This nanobody is aimed at a DUF3862 domain-containing protein from Eubacteriaceae. Everything here is computed, not measured: models generate the structures, and scoring those modelled interfaces gives the predicted effects on binding.

Target sequence: MTKAQYDKITNGMTYDQVKQIIGSDGSKLSESTYKDAQGNTVNVQIFYWQGNGSSDSNANITFQGNTVASKSSYGLK
Starting design: QVQLQESGGGLVQAGGSLRLSCAASGSISSVNLLTWYRQAPGKQREWVATMDSDGDTVYASSVEGRFTLSRDNAKNTVYLQMNSLKPEDTAVYYCNLFRGRDDYWGQGTQVTVSS

In silico complex, binder last:
Amino acid sequence: MTKAQYDKITNGMTYDQVKQIIGSDGSKLSESTYKDAQGNTVNVQIFYWQGNGSSDSNANITFQGNTVASKSSYGLK
Amino acid sequence: QVQLQESGGGLVQAGGSLRLSCAASGSISSVNLLTWYRQAPGKQREWVATMDSDGDTVYASSVEGRFTLSRDNAKNTVYLQMNSLKPEDTAVYYCNLFRGRDDYWGQGTQVTVSS
């Protein structure tokens, strides 16, 4: 993932929209859930992409209910 | 390698407040994600809140408006302020940190909310 690709990712995007921007699948690091106020189960997933900088460069994208809720990165170019 | 230790749990009446702390053995200023989870006996671990690398926070809707996640980089500590506590908030609370694809967990701290 490049910094330009990372900057295009916004809250509310689906995984498939994110994959289309990056051009590859991420690696799932975590899957968890919580119960909302109505008692519905909401899925929370964290995906990892290798960055295009040094070997330490990366991004994580958190999906809440199948859409982007947050993102973080290190060392993207 | 980062070691995490939670503290600040205890017994509190419904409507009360607690502040959980998660002390890290190393710098947290450049980590990807800081997350709190909770687990009640016999139930699956539940996501509570996450802070990203920009300091932005997201919460499970069941705790939003009542819980506040923050951090102090100088002290390498993450905080979870819990207000308006309910009996259903009773659980062991775990601190989690991602640095790249490496994750680190604390031992957990017990929170018990009595009616």

Numbering runs straight along each chain. The starting nanobody sits mainly on strand residues of the target, and both its loops and its framework take part. In the framework, Trp47 pairs backbone to backbone with target Thr33 and lies against Tyr34, Val44 and Gln64. Glu46 hydrogen-bonds to the backbone of target Lys35, as does Ser62, and Ala60 rests on Tyr34. In CDR1, Asn32 hydrogen-bonds to target Asn58 and Asn60, while Leu33 meets Ile46. In CDR2, Ser53 touches Ser72. In CDR3, Phe98 covers Leu29 and Ile46, and Arg101 lies along Leu29 and Tyr48.

This design is the first reference. Each step below tries a swap on the reference of the moment, which changes only when a variant is predicted to bind better.

## Step 1: Val31Pro/Val58Leu

Does the Val31Pro/Val58Leu variant lose or gain predicted affinity relative to the reference?

It gains predicted affinity, and both swaps carry forward. In CDR1, Val31 has no lasting contact, whereas Pro31 rests on target Tyr74. In CDR2, Val58 only grazes Ala69, whereas the longer Leu58 reaches Thr62, Ala69 and Ser70. Asn32 loses its hydrogen bonds to Asn58 and Asn60, so the new contacts probably outweigh that loss. The two swaps arrive together, so neither can claim the gain alone.

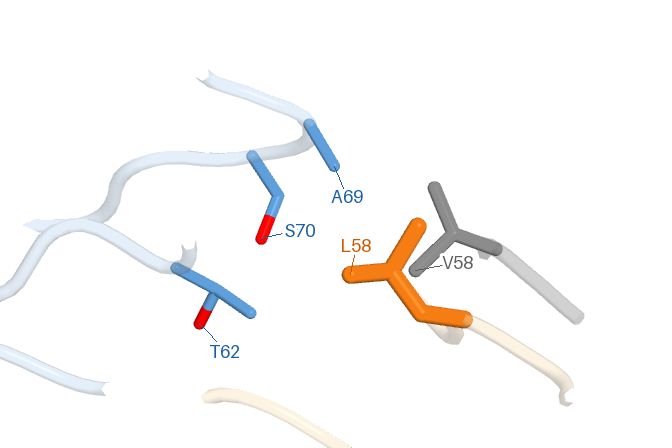
Val58Leu in close-up, with the old side chain gray, the new one orange, and target residues Thr62, Ala69 and Ser70 blue. The close-ups each come from a single predicted structure, whose polar contacts are dashed; the text goes by what most predictions agree on, which may be fewer bonds.

## Step 2: Phe98Tyr

True or false: with Phe98Tyr, the binder is no longer predicted to bind the target as well as the reference.

True; predicted binding is far worse, and Phe98 stays. This CDR3 residue lies against target Leu29 and Ser30 in the reference. With Tyr98 the model does not settle on a reliable arrangement, so its contacts cannot be read. Tyrosine is phenylalanine plus a hydroxyl, so the likely problem is a polar group placed where a purely greasy ring had been.

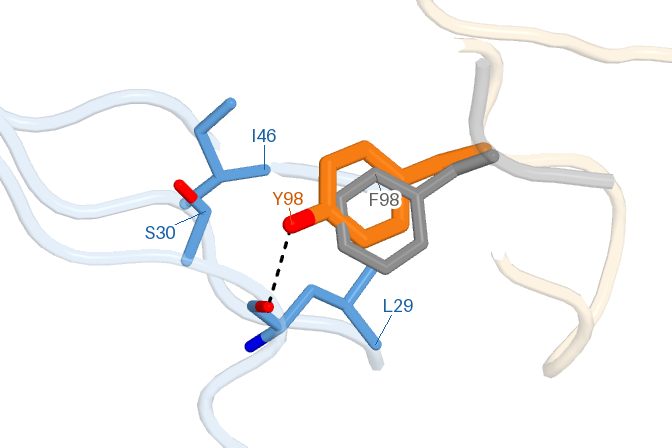
Phe98Tyr in close-up, with target residues Leu29, Ser30 and Ile46.

## Step 3: Ser53Gly

Up, down, or flat: how does Ser53Gly affect predicted binding?

Flat, so the reference keeps Ser53. In CDR2, Ser53 makes only slight contact with target Ser72 and Ser73, and Gly53 makes none that lasts. Removing so small a side chain probably costs little because it was contributing little.

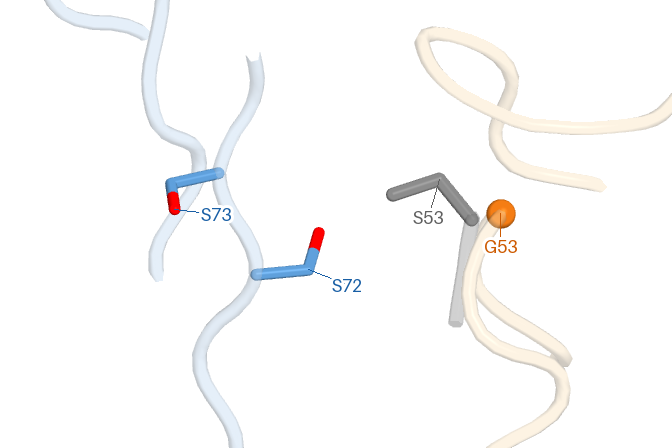
Ser53Gly in close-up, with target residues Ser72 and Ser73.

## Step 4: Leu58Asn

We need a binder predicted to be at least as good as the reference. Does the Leu58Asn variant clear that bar?

No, it falls short in the prediction, and Leu58 stays. Leu58 covers target Thr62, Ala69 and Ser70. Asn58 gives up all three and hydrogen-bonds to Gln64 instead, while the binder's Trp47 also gains contact with Gln64. One new polar bond apparently does not repay the lost greasy cover.

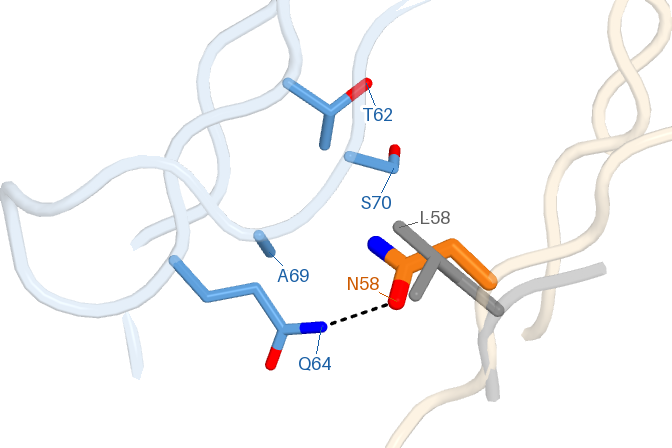
Leu58Asn in close-up, with target residues Thr62, Gln64, Ala69 and Ser70.

## Step 5: Leu58Ser

How does the Leu58Ser variant compare with the reference in its predicted affinity for the target?

It falls short of the reference in predicted affinity, so Leu58 remains. Ser58 keeps no more than a light touch on target Ser70, and the contacts with Thr62 and Ala69 disappear. Trp47 again gains Gln64. Serine is smaller and more polar than leucine, which fits the drop: as with asparagine, the greasy cover is gone.

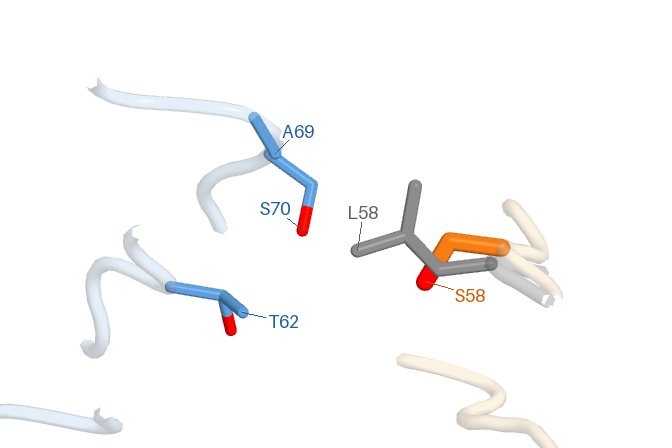
Leu58Ser in close-up, with target residues Thr62, Ala69 and Ser70.

## Step 6: Leu58Tyr

What is the call on Leu58Tyr: keep, cut, or indifferent?

Cut; predicted binding worsens by a wide margin, and the reference is unchanged. Tyr58 yields no dependable modelled arrangement, so there are no new contacts to compare with Leu58's hold on target Thr62, Ala69 and Ser70. Tyrosine is much bulkier than leucine, so it may simply be too large for this spot, though the model cannot show that directly.

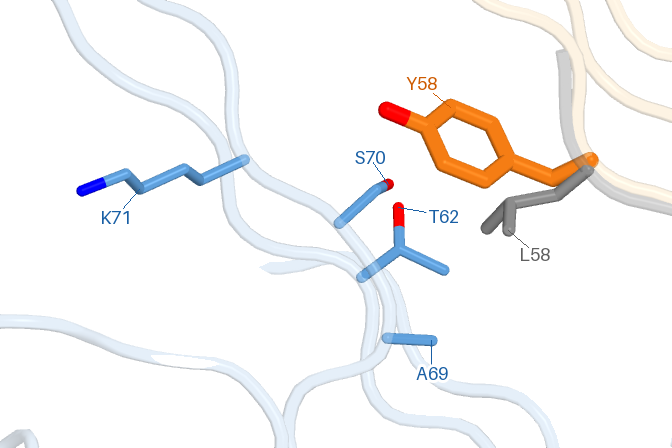
Leu58Tyr in close-up, the variant laid onto the earlier design's pose, with target residues Thr62, Ala69, Ser70 and Lys71.

## Step 7: Leu33Ser/Gly100Met

Does the Leu33Ser/Gly100Met variant lose or gain predicted affinity relative to the reference?

It loses a great deal of predicted affinity, and neither swap is kept. In CDR1, Leu33 lies against target Ile46 and Asn60, while Ser33 just grazes Ser72. In CDR3, Gly100 lightly touches Leu29 and Tyr48, while Met100 lies against Asp56. The whole binder also shifts on the target. Losing leucine's greasy contact may contribute, but with two swaps and a moved pose the blame cannot be divided.

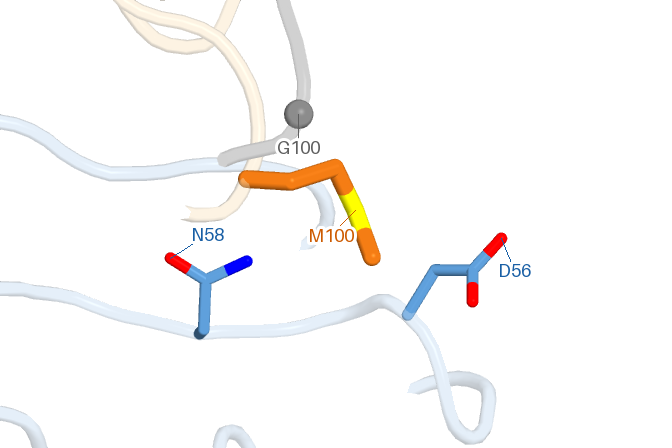
Gly100Met in close-up, the old binder laid onto the new pose, with target residues Asp56 and Asn58.

## Step 8: Ser30Val

True or false: with Ser30Val, the binder is no longer predicted to bind the target as well as the reference.

False; it is predicted to bind better, and Val30 joins the reference. The contacts do not explain why. In CDR1, Ser30 lightly touches target Tyr74, and Val30 has no lasting contact at all. Leu33 also loses its hold on Asn60. The gain is best taken as a prediction without a visible cause.

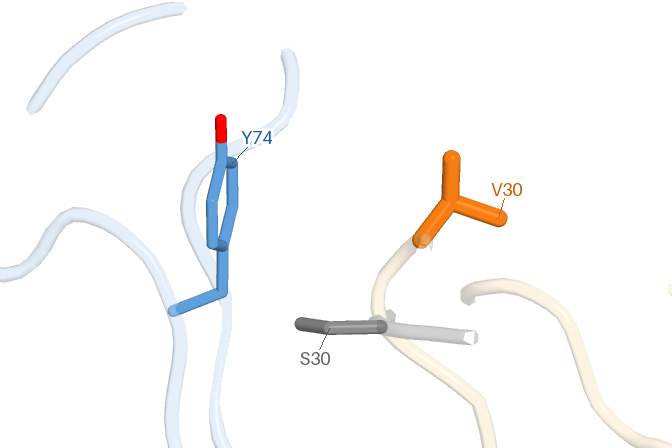
Ser30Val in close-up, with target residue Tyr74.

## Step 9: Pro31Tyr

Up, down, or flat: how does Pro31Tyr affect predicted binding?

Down, so Pro31 stays. Pro31 rests on target Tyr74, and Tyr31 forms no steady contact there despite its larger aromatic ring. The lost contact is the likeliest reason for the drop; extra size is no help if it does not land on the target.

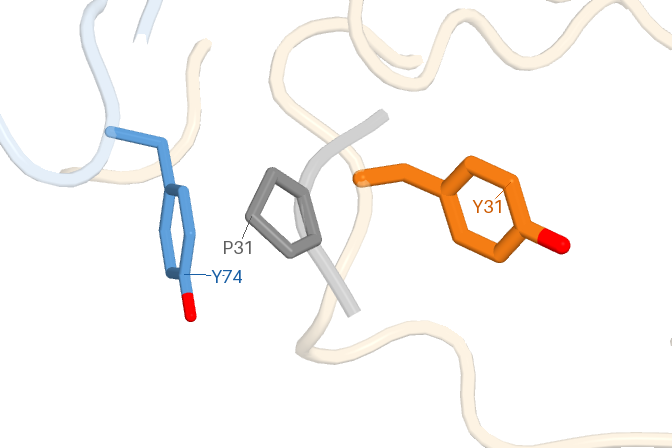
Pro31Tyr in close-up, with target residue Tyr74.

## Step 10: Gly100Arg

We need a binder predicted to be at least as good as the reference. Does the Gly100Arg variant clear that bar?

No, its predicted binding is weaker, and Gly100 stays. On paper the swap looks attractive: Arg100 forms a salt bridge with target Asp56, a match of opposite charges, and neighboring Arg101 gains a hydrogen bond to Ser27. In exchange, Gly100's light touches on Leu29 and Tyr48 go, and Arg101 leaves Leu29. These contacts do not clearly account for the fall.

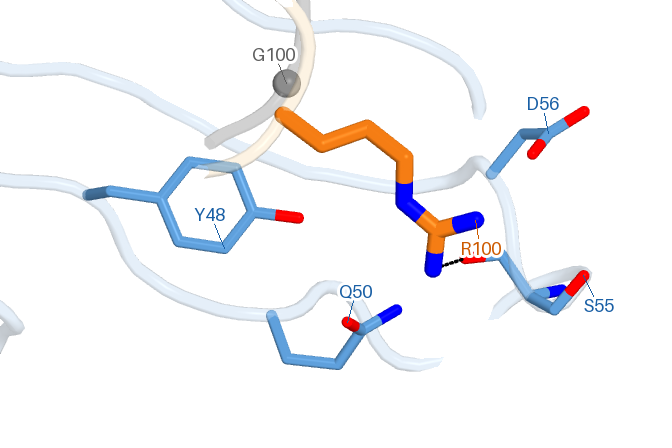
Gly100Arg in close-up, with target residues Tyr48, Gln50, Ser55 and Asp56.

## Step 11: Asp52Tyr

How does the Asp52Tyr variant compare with the reference in its predicted affinity for the target?

It matches the reference closely in the prediction, so Asp52 is retained. In CDR2, Asp52 lies against target Ser72. Tyr52 keeps that contact, adds Thr62 and Ser70, and hydrogen-bonds to Thr62, while Leu33 regains Asn60. Why this longer list brings no predicted gain is not visible in the contacts.

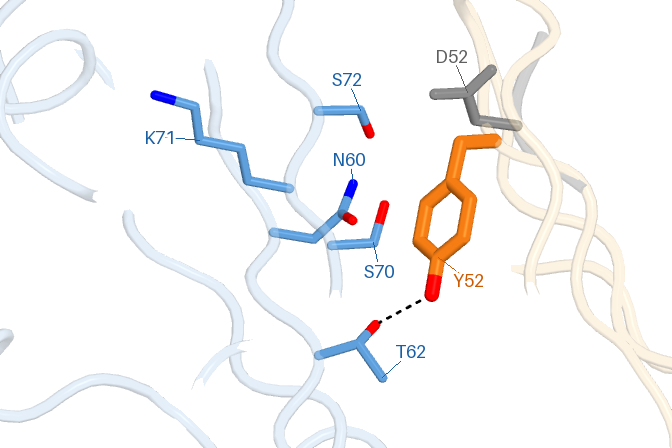
Asp52Tyr in close-up, with target residues Asn60, Thr62, Ser70, Lys71 and Ser72.

## Step 12: Ser53Tyr

What is the call on Ser53Tyr: keep, cut, or indifferent?

Keep; predicted binding improves, and Tyr53 enters the reference. Ser53 has no lasting contact here. Tyr53 spreads over target Asn58, Asn60, Ser72, Ser73 and Tyr74, hydrogen-bonds to Asn58, and makes a backbone hydrogen bond to Ser72. Leu33 moves from Ile46 to Asn60. A large aromatic ring with a polar end probably suits this mixed, mostly polar patch.

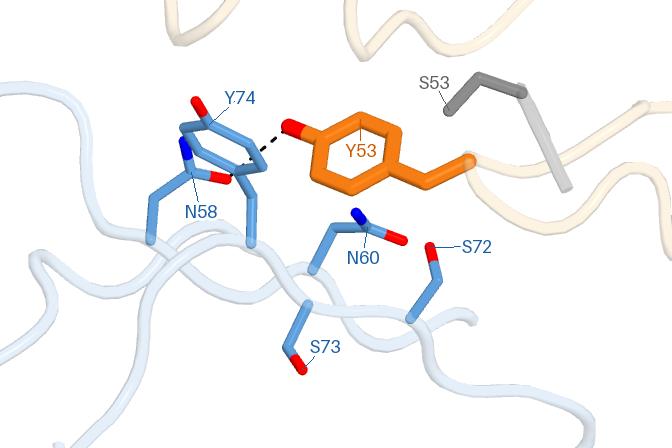
Ser53Tyr in close-up, with target residues Asn58, Asn60, Ser72, Ser73 and Tyr74.

## Step 13: Tyr53Val

Does the Tyr53Val variant lose or gain predicted affinity relative to the reference?

It loses predicted affinity, so Tyr53 stays. Val53 has no steady contact: the cover over target Asn58, Asn60, Ser72, Ser73 and Tyr74 goes, along with both hydrogen bonds. Leu33 returns to Ile46, which does not make up the difference. Valine is probably too short, and it has no polar group to offer.

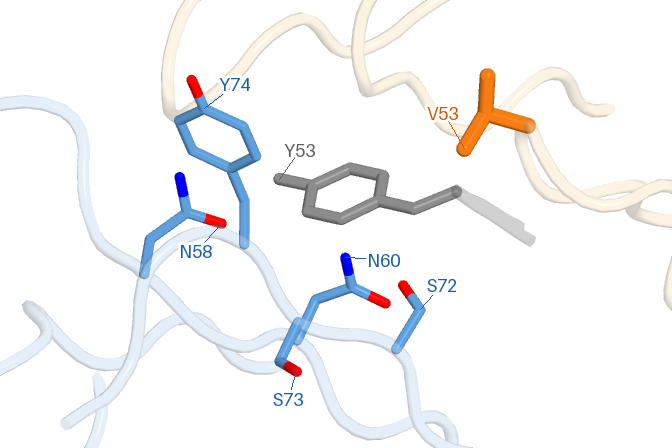
Tyr53Val in close-up, with target residues Asn58, Asn60, Ser72, Ser73 and Tyr74.

## Step 14: Tyr53Asp

True or false: with Tyr53Asp, the binder is no longer predicted to bind the target as well as the reference.

True; predicted binding is far worse, and Tyr53 stays. Asp53 loses the same target contacts as Val53 did. Leu33 regains Ile46 and Val30 reaches Tyr74, yet neither rescues the prediction. Aspartate also brings a negative charge that finds no partner in the model, which may deepen the loss.

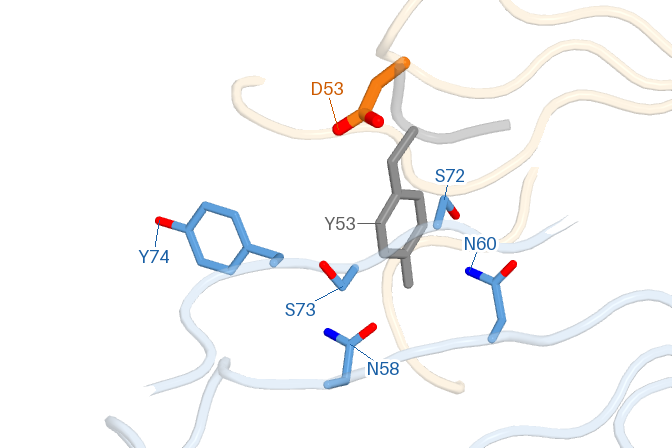
Tyr53Asp in close-up, with target residues Asn58, Asn60, Ser72, Ser73 and Tyr74.

## Step 15: Tyr59Ser/Gly100Asp

Up, down, or flat: how does Tyr59Ser/Gly100Asp affect predicted binding?

Down, and steeply; both original residues stay. In CDR2, Tyr59 and Ser59 alike only graze target Gln64. In CDR3, Asp100 loses Gly100's slight touches on Leu29 and Tyr48. Elsewhere, Tyr37 lets go of Ser32 and Arg101 of Leu29. These losses look modest beside so large a drop, and the paired swaps cannot be separated.

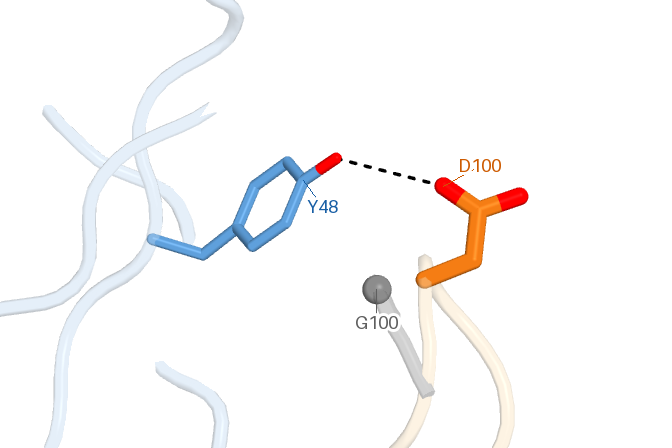
Gly100Asp in close-up, with target residue Tyr48.

## Step 16: Asp54Asn

We need a binder predicted to be at least as good as the reference. Does the Asp54Asn variant clear that bar?

Yes, it matches it in the prediction, though with no gain the reference keeps Asp54. This CDR2 residue lightly touches target Lys71 and Ser72, and Asn54 does the same. The negative charge probably matters little when its contact with Lys71 is so slight. Val30 picks up Asp56 and Tyr74, with no predicted benefit.

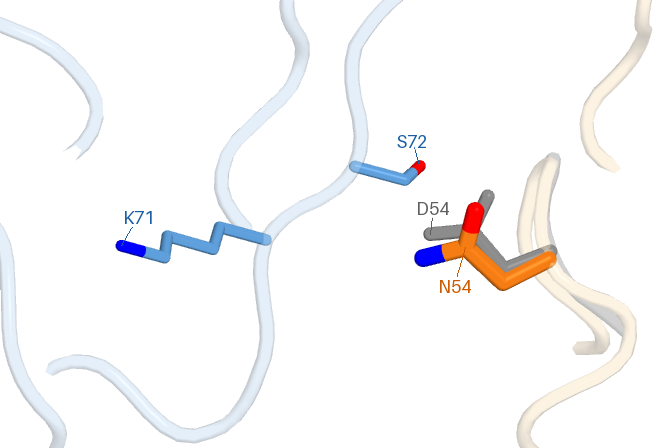
Asp54Asn in close-up, with target residues Lys71 and Ser72.

## Step 17: Arg101Ser

How does the Arg101Ser variant compare with the reference in its predicted affinity for the target?

It matches the reference closely in predicted affinity, and Arg101 is retained. Arg101 lies along target Leu29 and Tyr48; Ser101 keeps Tyr48 and gives up Leu29. The arginine's length and charge therefore seem dispensable here.

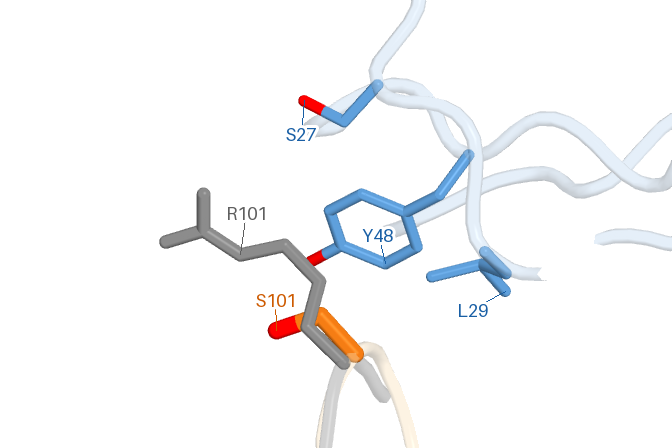
Arg101Ser in close-up, with target residues Ser27, Leu29 and Tyr48.

## The design that stands

The final reference is the starting design with Ser30Val/Val31Pro/Ser53Tyr/Val58Leu. It is predicted to bind far better than the start, with a confidently modelled interface.

Final design: QVQLQESGGGLVQAGGSLRLSCAASGSISVPNLLTWYRQAPGKQREWVATMDYDGDTLYASSVEGRFTLSRDNAKNTVYLQMNSLKPEDTAVYYCNLFRGRDDYWGQGTQVTVSS

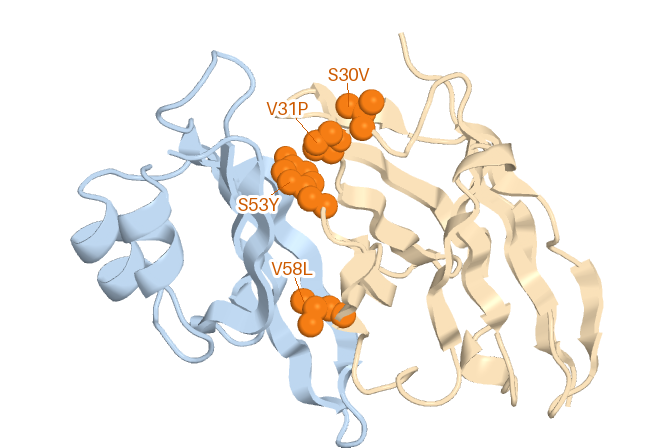
The whole final complex, target pale blue and binder pale orange, with the side chains that differ from the start as orange spheres.

## What this target wants from a binder

The predictions favor a few well-filled positions over a long list of contacts. Position 58 wants a mid-sized greasy side chain against target Thr62, Ala69 and Ser70: leucine beats asparagine and serine, and tyrosine fares far worse. Position 53 wants tyrosine, which spans Asn58 to Tyr74; valine falls short and aspartate falls further. Position 98 wants the plain ring of phenylalanine over Leu29, without tyrosine's hydroxyl.

At position 31, proline against Tyr74 is favored over tyrosine, though its advantage over valine was seen only alongside Val58Leu. Valine at position 30 is favored over serine for reasons the contacts do not show. Glycine at position 100 is best left alone: arginine lowers predicted binding despite its salt bridge, and methionine and aspartate appear only in pairs that do far worse. Leu33 is also worth keeping, with the same doubt, since its loss was tested only in a pair.

Positions 52, 54 and 101 each tolerate the one swap tried. Framework residues Glu46, Trp47 and Ala60 hold Tyr34 and its neighbors throughout, but no swap tests them. Above all, the predictions warn against trading greasy cover for a lone polar bond, and against counting new contacts as proof of better binding.